Biochemist: A phenylalanine lies among leucines and valines on the strands of our target, Holliday junction resolvase, facing a nanobody. Both chains are numbered sequentially.

Target: MMKYSKRKGYLAERKVRMILNKHGWTTVRSGGSLGSADLVCLWRGRCILIQVKSTSKSALYTSRIPKEIQGFPLYVVVDFGYGNIRVFKPGEKATESGGVPLSKFLKTFKTAVNSA

Starting nanobody: QVQLQESGGGLVQAGGSLRLSCAASGSISNINAMGWYRQAPGKQREFVAISFRRLILYAGSVKGRFTISRDNAKNTVYLQMNSLEPEDTAVYYCNVSATFSDYWGQGTQVTVSA

This is the structural model for those sequences.
């Protein structure tokens, strides 16, 4: 049986992947080989990278995370619990009410791409 | 559903080259991304390279030395590994990813001697 603390981090990543999958994204785990990125997320010729964080605190700092890897943007996705999963740019202070909810972020991303 | 067959592994001296191949068969209409992972003894499986449409991404430790390519007509992905180092020693796994499913090969051993 996995220890509870490692299971909590694993569960957050699984929740994020499921949401991405439901929005049509293919997700691939980095396994530690892409620096700060935990997930490679692919959709219609686009790639974004995601670092997943899970916290019971109301805020996190993200200042040491690069903005991109190999030309692909890196976002910080924070699971604050209770279904509150939000997207931040590296360097932002991540708060329970800040950033953009993951589902809204993905919808907005698709709308911008389809308009081009 | 999807069957993967890797080939091309073996023993090589440092500085040498190997080319890995992986052919996918079966229910392949849903394949989005093809790629390679590796696992050294006592370590977790790590990403090496992925090909998704025209997008290619490499692990930092192999970028510039390894080249992924694919032949969509044959549903085959390749990994050309040049300038091999002993630290590249691992079992290399082919991976095929769709939106809700992952498929893995059985793995092929690559051993790089000093």
């Amino acid at each position: 049986m996995m220890k509870y603390s490692k299971r909590k981090g694993y569960l957050a990543e699984r929740k994020v992947r499921m949401i991405l999958n439901k929005h049509g994204w293919t997700t691939v785990r980095s396994g530690g080989s892409l620096g700060s990125a935990d997930l490679v997320c692919l959709w219609r010729g686009r790639c974004i990278l995601i670092q997943v964080k899970s916290t019971s605190k109301s805020a996190l700092y993200t200042s040491r995370i690069p903005k991109e890897i190999q030309g692909f943007p890196l976002y910080v996705v924070v699971d604050f619990g209770y279904g509150n999963i939000r997207v931040f740019k590296p360097g932002e202070k991540a708060t329970e009410s800040g950033g953009v909810p993951l589902s809204k972020f993905l919808k907005t991303f698709k709308t911008a791409v389809n308009s081009a | 559903q999807v069957q993967l067959q890797e080939s091309g592994g073996g023993l090589v001296q440092a500085g040498g080259s190997l080319r890995l191949s992986c052919a996918a068969s079966g229910s392949i209409s849903n394949i989005n991304a093809m790629g390679w992972y590796r696992q050294a003894p006592g370590k977790q499986r790590e990403f090496v390279a992925i090909s998704f449409r025209r997008l290619i991404l490499y692990a930092g430790s192999v970028k510039g030395r390894f080249t992924i390519s694919r032949d969509n007509a044959k549903n085959t992905v390749y990994l050309q590994m040049n300038s091999l180092e002993p630290e590249d020693t691992a079992v290399y796994y082919c991976n095929v990813s769709a939106t809700f499913s992952d498929y893995w090969g059985q793995g092929t051993q690559v051993t790089v001697s000093a």

Structural biologist: Every structure and binding outcome here is predicted, and none is measured. Each candidate edits the incumbent, the best nanobody so far.

Biochemist: What about Phe52 to Tyr with Leu57 to Lys? In CDR2, Phe52 rests on target Leu42, Trp43 and Gly45, and Leu57 on target Leu34, Val40, Gln70 and Phe72.

Structural biologist: Computed binding goes down sharply, and no reliable pose emerges. A hydroxyl and a charge may be costly to bury on this largely nonpolar surface.

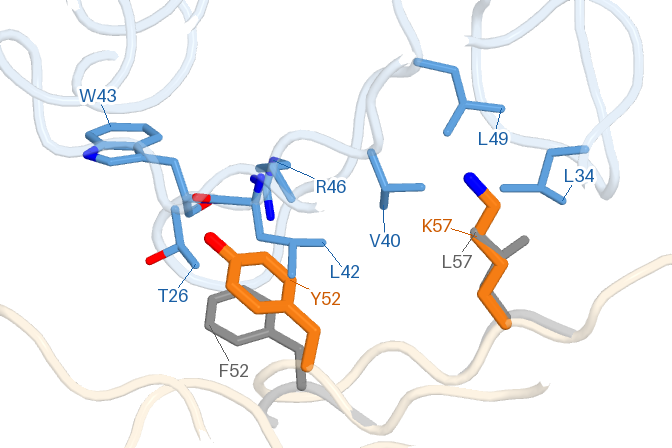
Phe52 to Tyr and Leu57 to Lys near target Leu34, Val40 and Leu42, with old side chains gray, new ones orange and target residues blue. Each close-up shows one of several predicted models, with close polar atoms joined by dashes; the text goes by what most predictions agree on, which may be fewer bonds.

Biochemist: Take Ala33 to Asn in CDR1 and Phe100 to Tyr in CDR3. Ala33 grazes target Leu42, while Phe100 lies against target Asn21.

Structural biologist: The calculation favors this pair, making it the incumbent. Asn33 only brushes target Thr26, and some contacts fade, including binder Asn32's hydrogen bond to Thr26. But Tyr100 keeps the packing and hydrogen-bonds to Asn21's backbone, a plausible source of the gain.

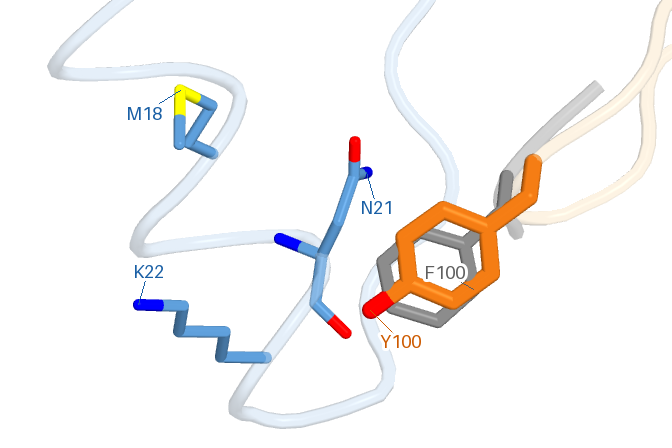
Phe100 to Tyr beside target Met18, Asn21 and Lys22.

Biochemist: And Ile56 to Leu with Ser97 to Asn? Ile56 skims target Gln70 and Phe72, and Ser97, in CDR3, skims target Thr26 and Val28.

Structural biologist: They are predicted to impair binding severely. Leu56 remains peripheral, while Asn97 hydrogen-bonds to the backbone of target Arg44 and Gly45. The nanobody shifts, giving up framework contacts: Tyr37 with target Arg29, Gln44 with target Gly31, and Glu46 with target Ser33. The new bonds may not repay that.

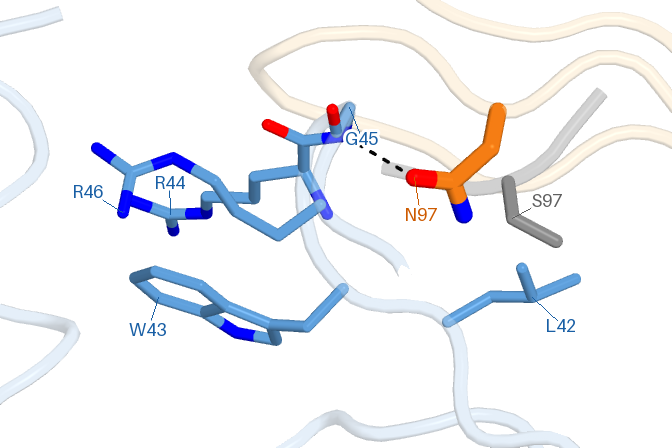
Ser97 to Asn near target Arg44 and Gly45.

Biochemist: How about Ala59 to His and Ala98 to Thr? Ala59 sits against target Ser33, and Ala98 hardly reaches target Thr26.

Structural biologist: The calculation strongly disfavors them. His59 hydrogen-bonds to target Ser30 and Ser33, and Thr98 makes a backbone bond with target Gly45, but the pose moves and those same framework contacts go. The larger side chains may not fit the earlier arrangement.

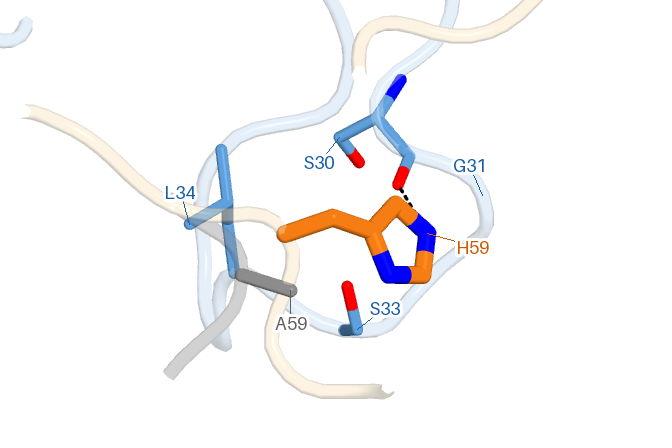
Ala59 to His by target Ser30, Gly31, Ser33 and Leu34.

Biochemist: Consider Leu55 to Lys with Tyr100 to Pro. Leu55, in CDR2, covers target Gly45, Arg46, Cys47 and Phe72, and Tyr100 holds target Asn21.

Structural biologist: Computed binding goes down. In a shifted pose, Lys55 hydrogen-bonds to target Gly71's backbone and lies on Phe72, while Pro100 merely grazes target Arg44. Losing the tyrosine's grip could be the cost, though the edits aren't separated.

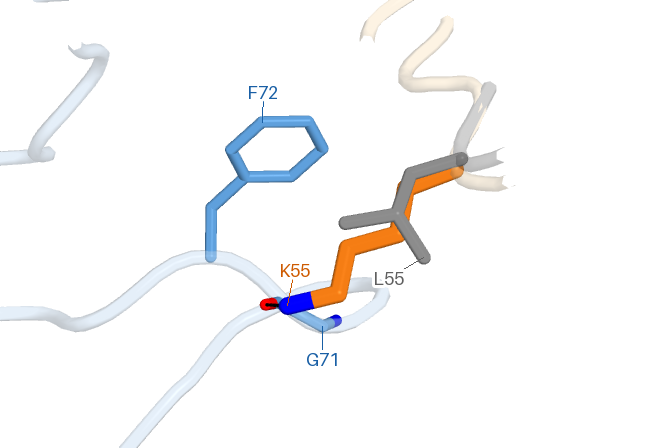
Lys55, replacing Leu, at target Gly71 and Phe72.

Biochemist: What of Tyr58 to Phe and Ser97 to Pro? Tyr58's backbone bonds to target Gln70, and Ser97 lightly touches target Thr26 and Val28.

Structural biologist: This candidate is heavily disfavored by the calculation, with no dependable pose. Phenylalanine could keep a backbone bond, so I suspect proline, which lacks an amide hydrogen and may distort the base of CDR3.

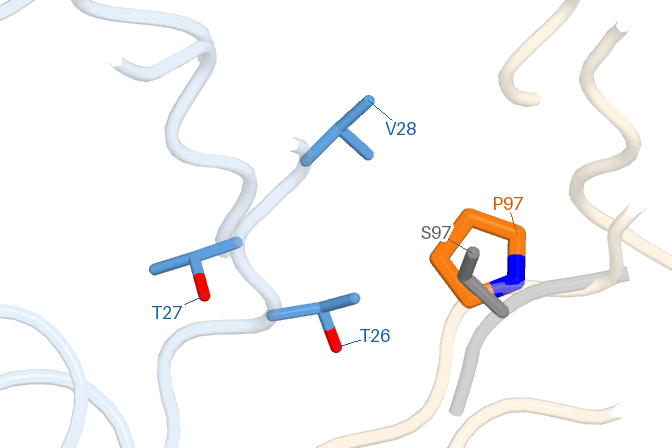
Ser97 to Pro near target Thr26, Thr27 and Val28.

Biochemist: Suppose we take Phe52 to Ile and Tyr100 to Ser, changing the rings on target Leu42 and Asn21, respectively.

Structural biologist: Computed binding goes down a long way. Ile52 settles on target Gly45, Cys47 and Phe72 as the nanobody moves, and Ser100 finds no lasting partner. Both smaller side chains probably give up useful packing area.

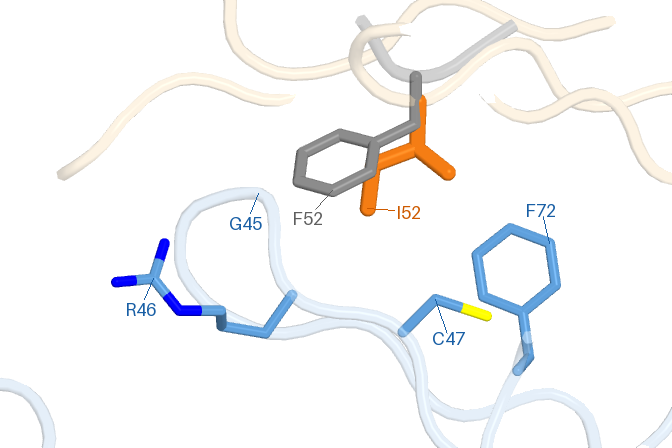
Phe52 to Ile among target Gly45, Arg46, Cys47 and Phe72.

Biochemist: And Tyr58 to Val with Ala59 to Tyr? The old residues meet target Gln70, through Tyr58's backbone, and target Ser33.

Structural biologist: The pair is predicted to impair binding greatly, and the nanobody cannot be placed with confidence. Tyrosine, like histidine earlier, may crowd the Ser33 loop, though valine could also be responsible.

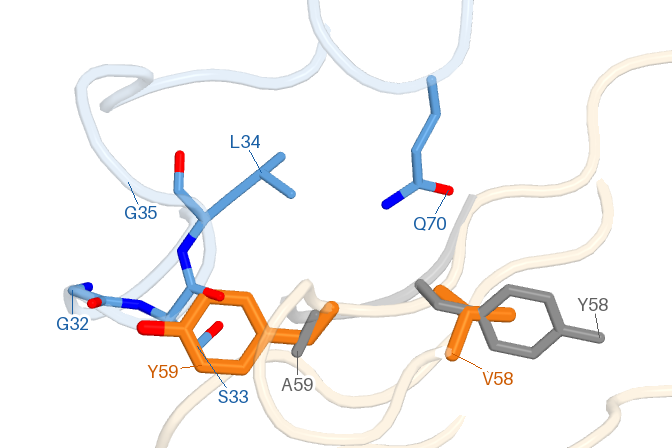
Tyr58 to Val and Ala59 to Tyr near target Ser33, Leu34 and Gln70.

Biochemist: Now Phe52 to Leu with Thr99 to Gly? Phe52 contacts target Leu42, Trp43 and Gly45, and Thr99 packs and backbone-bonds with target Asn21.

Structural biologist: The calculation disfavors this by a wide margin. The pose changes, Leu52 touches target Leu42, Gly45 and Phe72, and Gly99 has no stable contact. Leucine may be a poor substitute for a flat ring, and glycine may loosen CDR3.

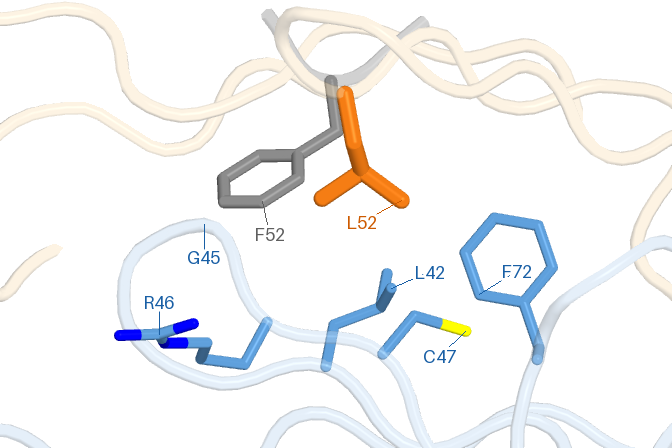
Phe52 to Leu against target Leu42, Gly45 and Phe72.

Biochemist: What happens with Ile50 to Thr and Phe52 to His? Ile50 brushes target Val28 and Leu42, beside Phe52's patch.

Structural biologist: Computed binding goes down steeply, leaving no credible pose. Both replacements are more polar, which probably suits these greasy strands badly.

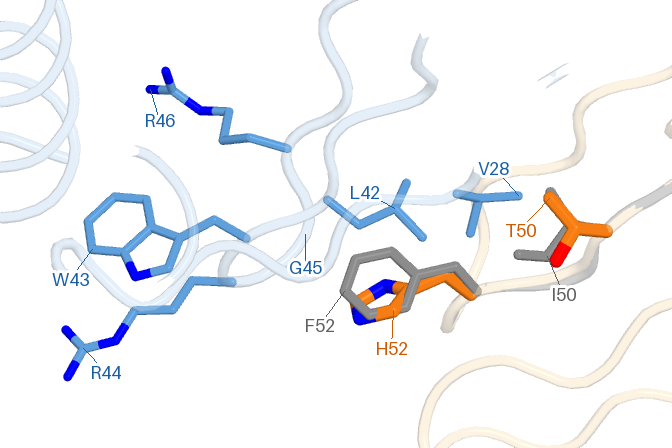
Ile50 to Thr and Phe52 to His near target Val28, Leu42 and Trp43.

Biochemist: Then Ile50 to Val with Ala98 to Leu? Ile50 just reaches target Val28 and Leu42, and Ala98 just reaches target Thr26.

Structural biologist: These are predicted to impair binding badly. Neither new residue keeps a target contact, while binder Phe47 gains one with target Val28. Such small contact changes don't explain so large a drop.

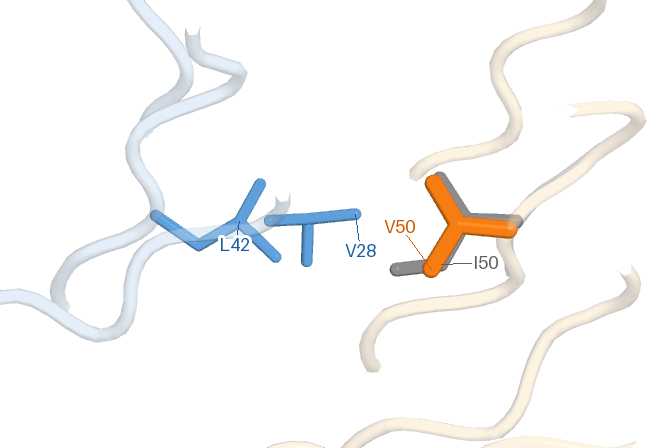
Ile50 to Val opposite target Val28 and Leu42.

Biochemist: How do Phe52 to Met and Tyr58 to Arg fare? They alter the ring on target Leu42 and the residue whose backbone bonds to target Gln70.

Structural biologist: The calculation strongly disfavors them and yields no trustworthy pose. Flexible methionine may lack the ring's shape. Alternatively, Tyr58's side chain may support the nanobody's own structure.

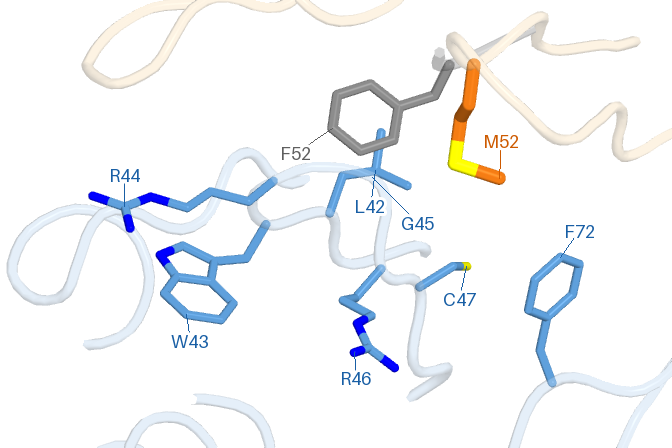
Phe52 to Met near target Leu42, Trp43 and Gly45.

Biochemist: Take Ser97 to Asn with Tyr100 to Leu. Ser97 is loosely against target Thr26 and Val28, and Tyr100 is bonded to target Asn21.

Structural biologist: Computed binding goes far down. The nanobody shifts, Asn97 bonds to target Gly45's backbone, and Leu100 only skims target Arg44. Like proline and serine, leucine loses Asn21, suggesting that the tyrosine helps hold this incumbent in place.

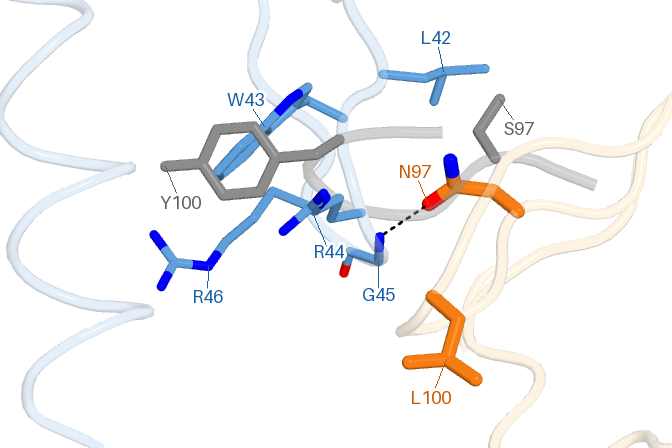
Ser97 to Asn and Tyr100 to Leu near target Arg44 and Gly45.

Biochemist: What about Asn32 to Tyr with Leu55 to Lys? Asn32, in CDR1, now has no regular partner, and Leu55 spans target Gly45, Arg46, Cys47 and Phe72.

Structural biologist: This candidate is predicted to improve binding and becomes the incumbent. Tyr32 lies on target Arg44 and Gly45, while Lys55 bonds to target Gly71's backbone and rests on Phe72. In the shifted pose, binder Phe52 gains target Cys47 and Phe72, and binder Phe47 gains target Val40. The framework contacts with target Arg29, Gly31 and Ser33 vanish here too, so their loss need not be decisive. Added aromatic packing may compensate.

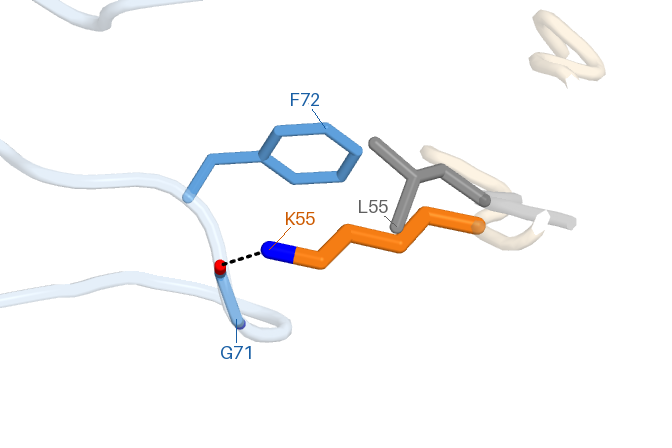
Lys55, replacing Leu, at target Gly71 and Phe72.

Biochemist: And Phe52 to Thr with Leu57 to Ala? Phe52 now covers target Leu42, Gly45, Cys47 and Phe72, and Leu57 covers target Leu34, Val40, Gln70 and Phe72.

Structural biologist: Computed binding goes down drastically, with no convincing pose. Shrinking both probably strips out the interface's hydrophobic center.

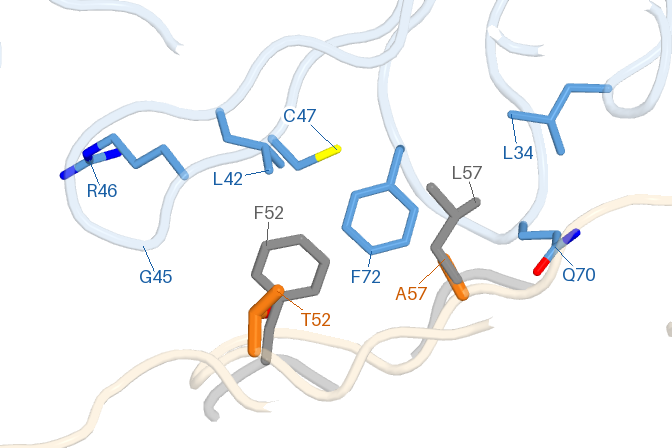
Phe52 to Thr and Leu57 to Ala around target Leu34, Leu42 and Phe72.

Biochemist: What of Asn33 to Gly with Ser97 to Asn? Neither old residue consistently touches the target in this pose.

Structural biologist: The calculation favors the pair, and it becomes the incumbent. Gly33 makes no steady contact, while Asn97 bonds to target Gly45's backbone. Binder Gln44 gains a hydrogen bond to target Arg17, and binder Glu46 a salt bridge to target Arg29, although binder Leu57 and Lys63 let go of target Val40 and Gln70. Asn97 also appeared in heavily disfavored candidates, so its value likely depends on context. Perhaps this pose already suits it, or glycine makes room.

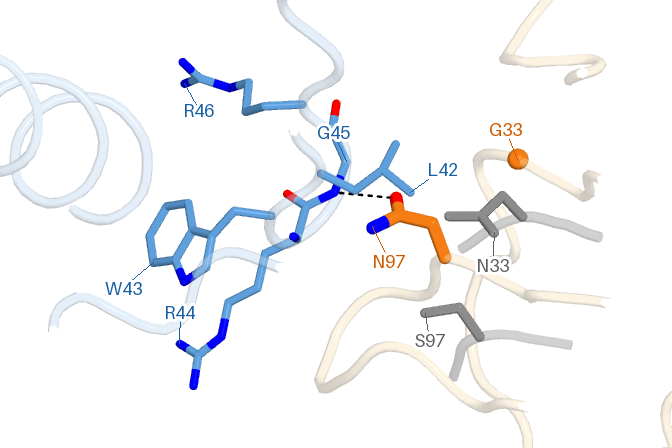
Asn33 to Gly and Ser97 to Asn near target Arg44 and Gly45.

Biochemist: Which design is best overall?

Structural biologist: This one, carrying Tyr32, Gly33, Lys55, Asn97 and Tyr100. Its interface is confidently modelled, and its predicted binding is far above the start's.

Final nanobody: QVQLQESGGGLVQAGGSLRLSCAASGSISNIYGMGWYRQAPGKQREFVAISFRRKILYAGSVKGRFTISRDNAKNTVYLQMNSLEPEDTAVYYCNVNATYSDYWGQGTQVTVSA

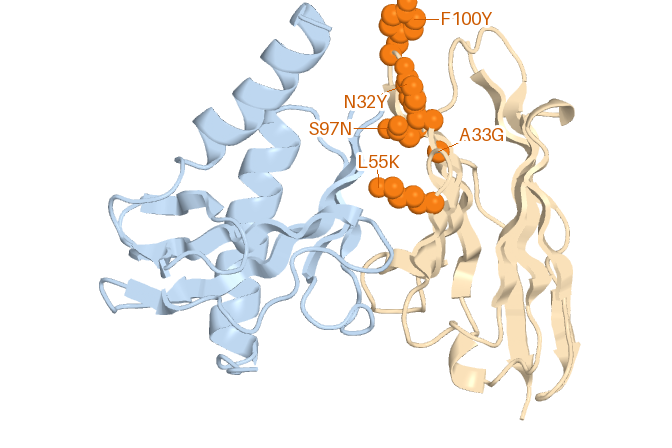
The final complex, target pale blue and nanobody pale orange, with side chains differing from the start as orange spheres.

Biochemist: So what does this target want?

Structural biologist: The predictions favor a hydrophobic center: binder Phe52 on target Leu42, Cys47 and Phe72, Leu57 on target Leu34, Leu49, Ile69 and Phe72, Phe47 on target Leu34 and Val40, and Ile50 on target Leu42. Binder Tyr37 and Trp104 cover target Val28.

Around it, they favor an aromatic at binder position 32 and hydrogen-bond donors for the target's backbone: Lys55 for Gly71, and Arg53 and, in this pose, Asn97 for Gly45. Polar Gln44 and acidic Glu46 suit target Arg17 and Arg29. Tyr100 is worth keeping, though it has no clear final contact.

They disfavor smaller or more polar residues at binder positions 50, 52 and 57, bulk at 59 and 98, proline at 97, and replacing Tyr58. Since the edits all came in pairs, each of these individual preferences is an inference.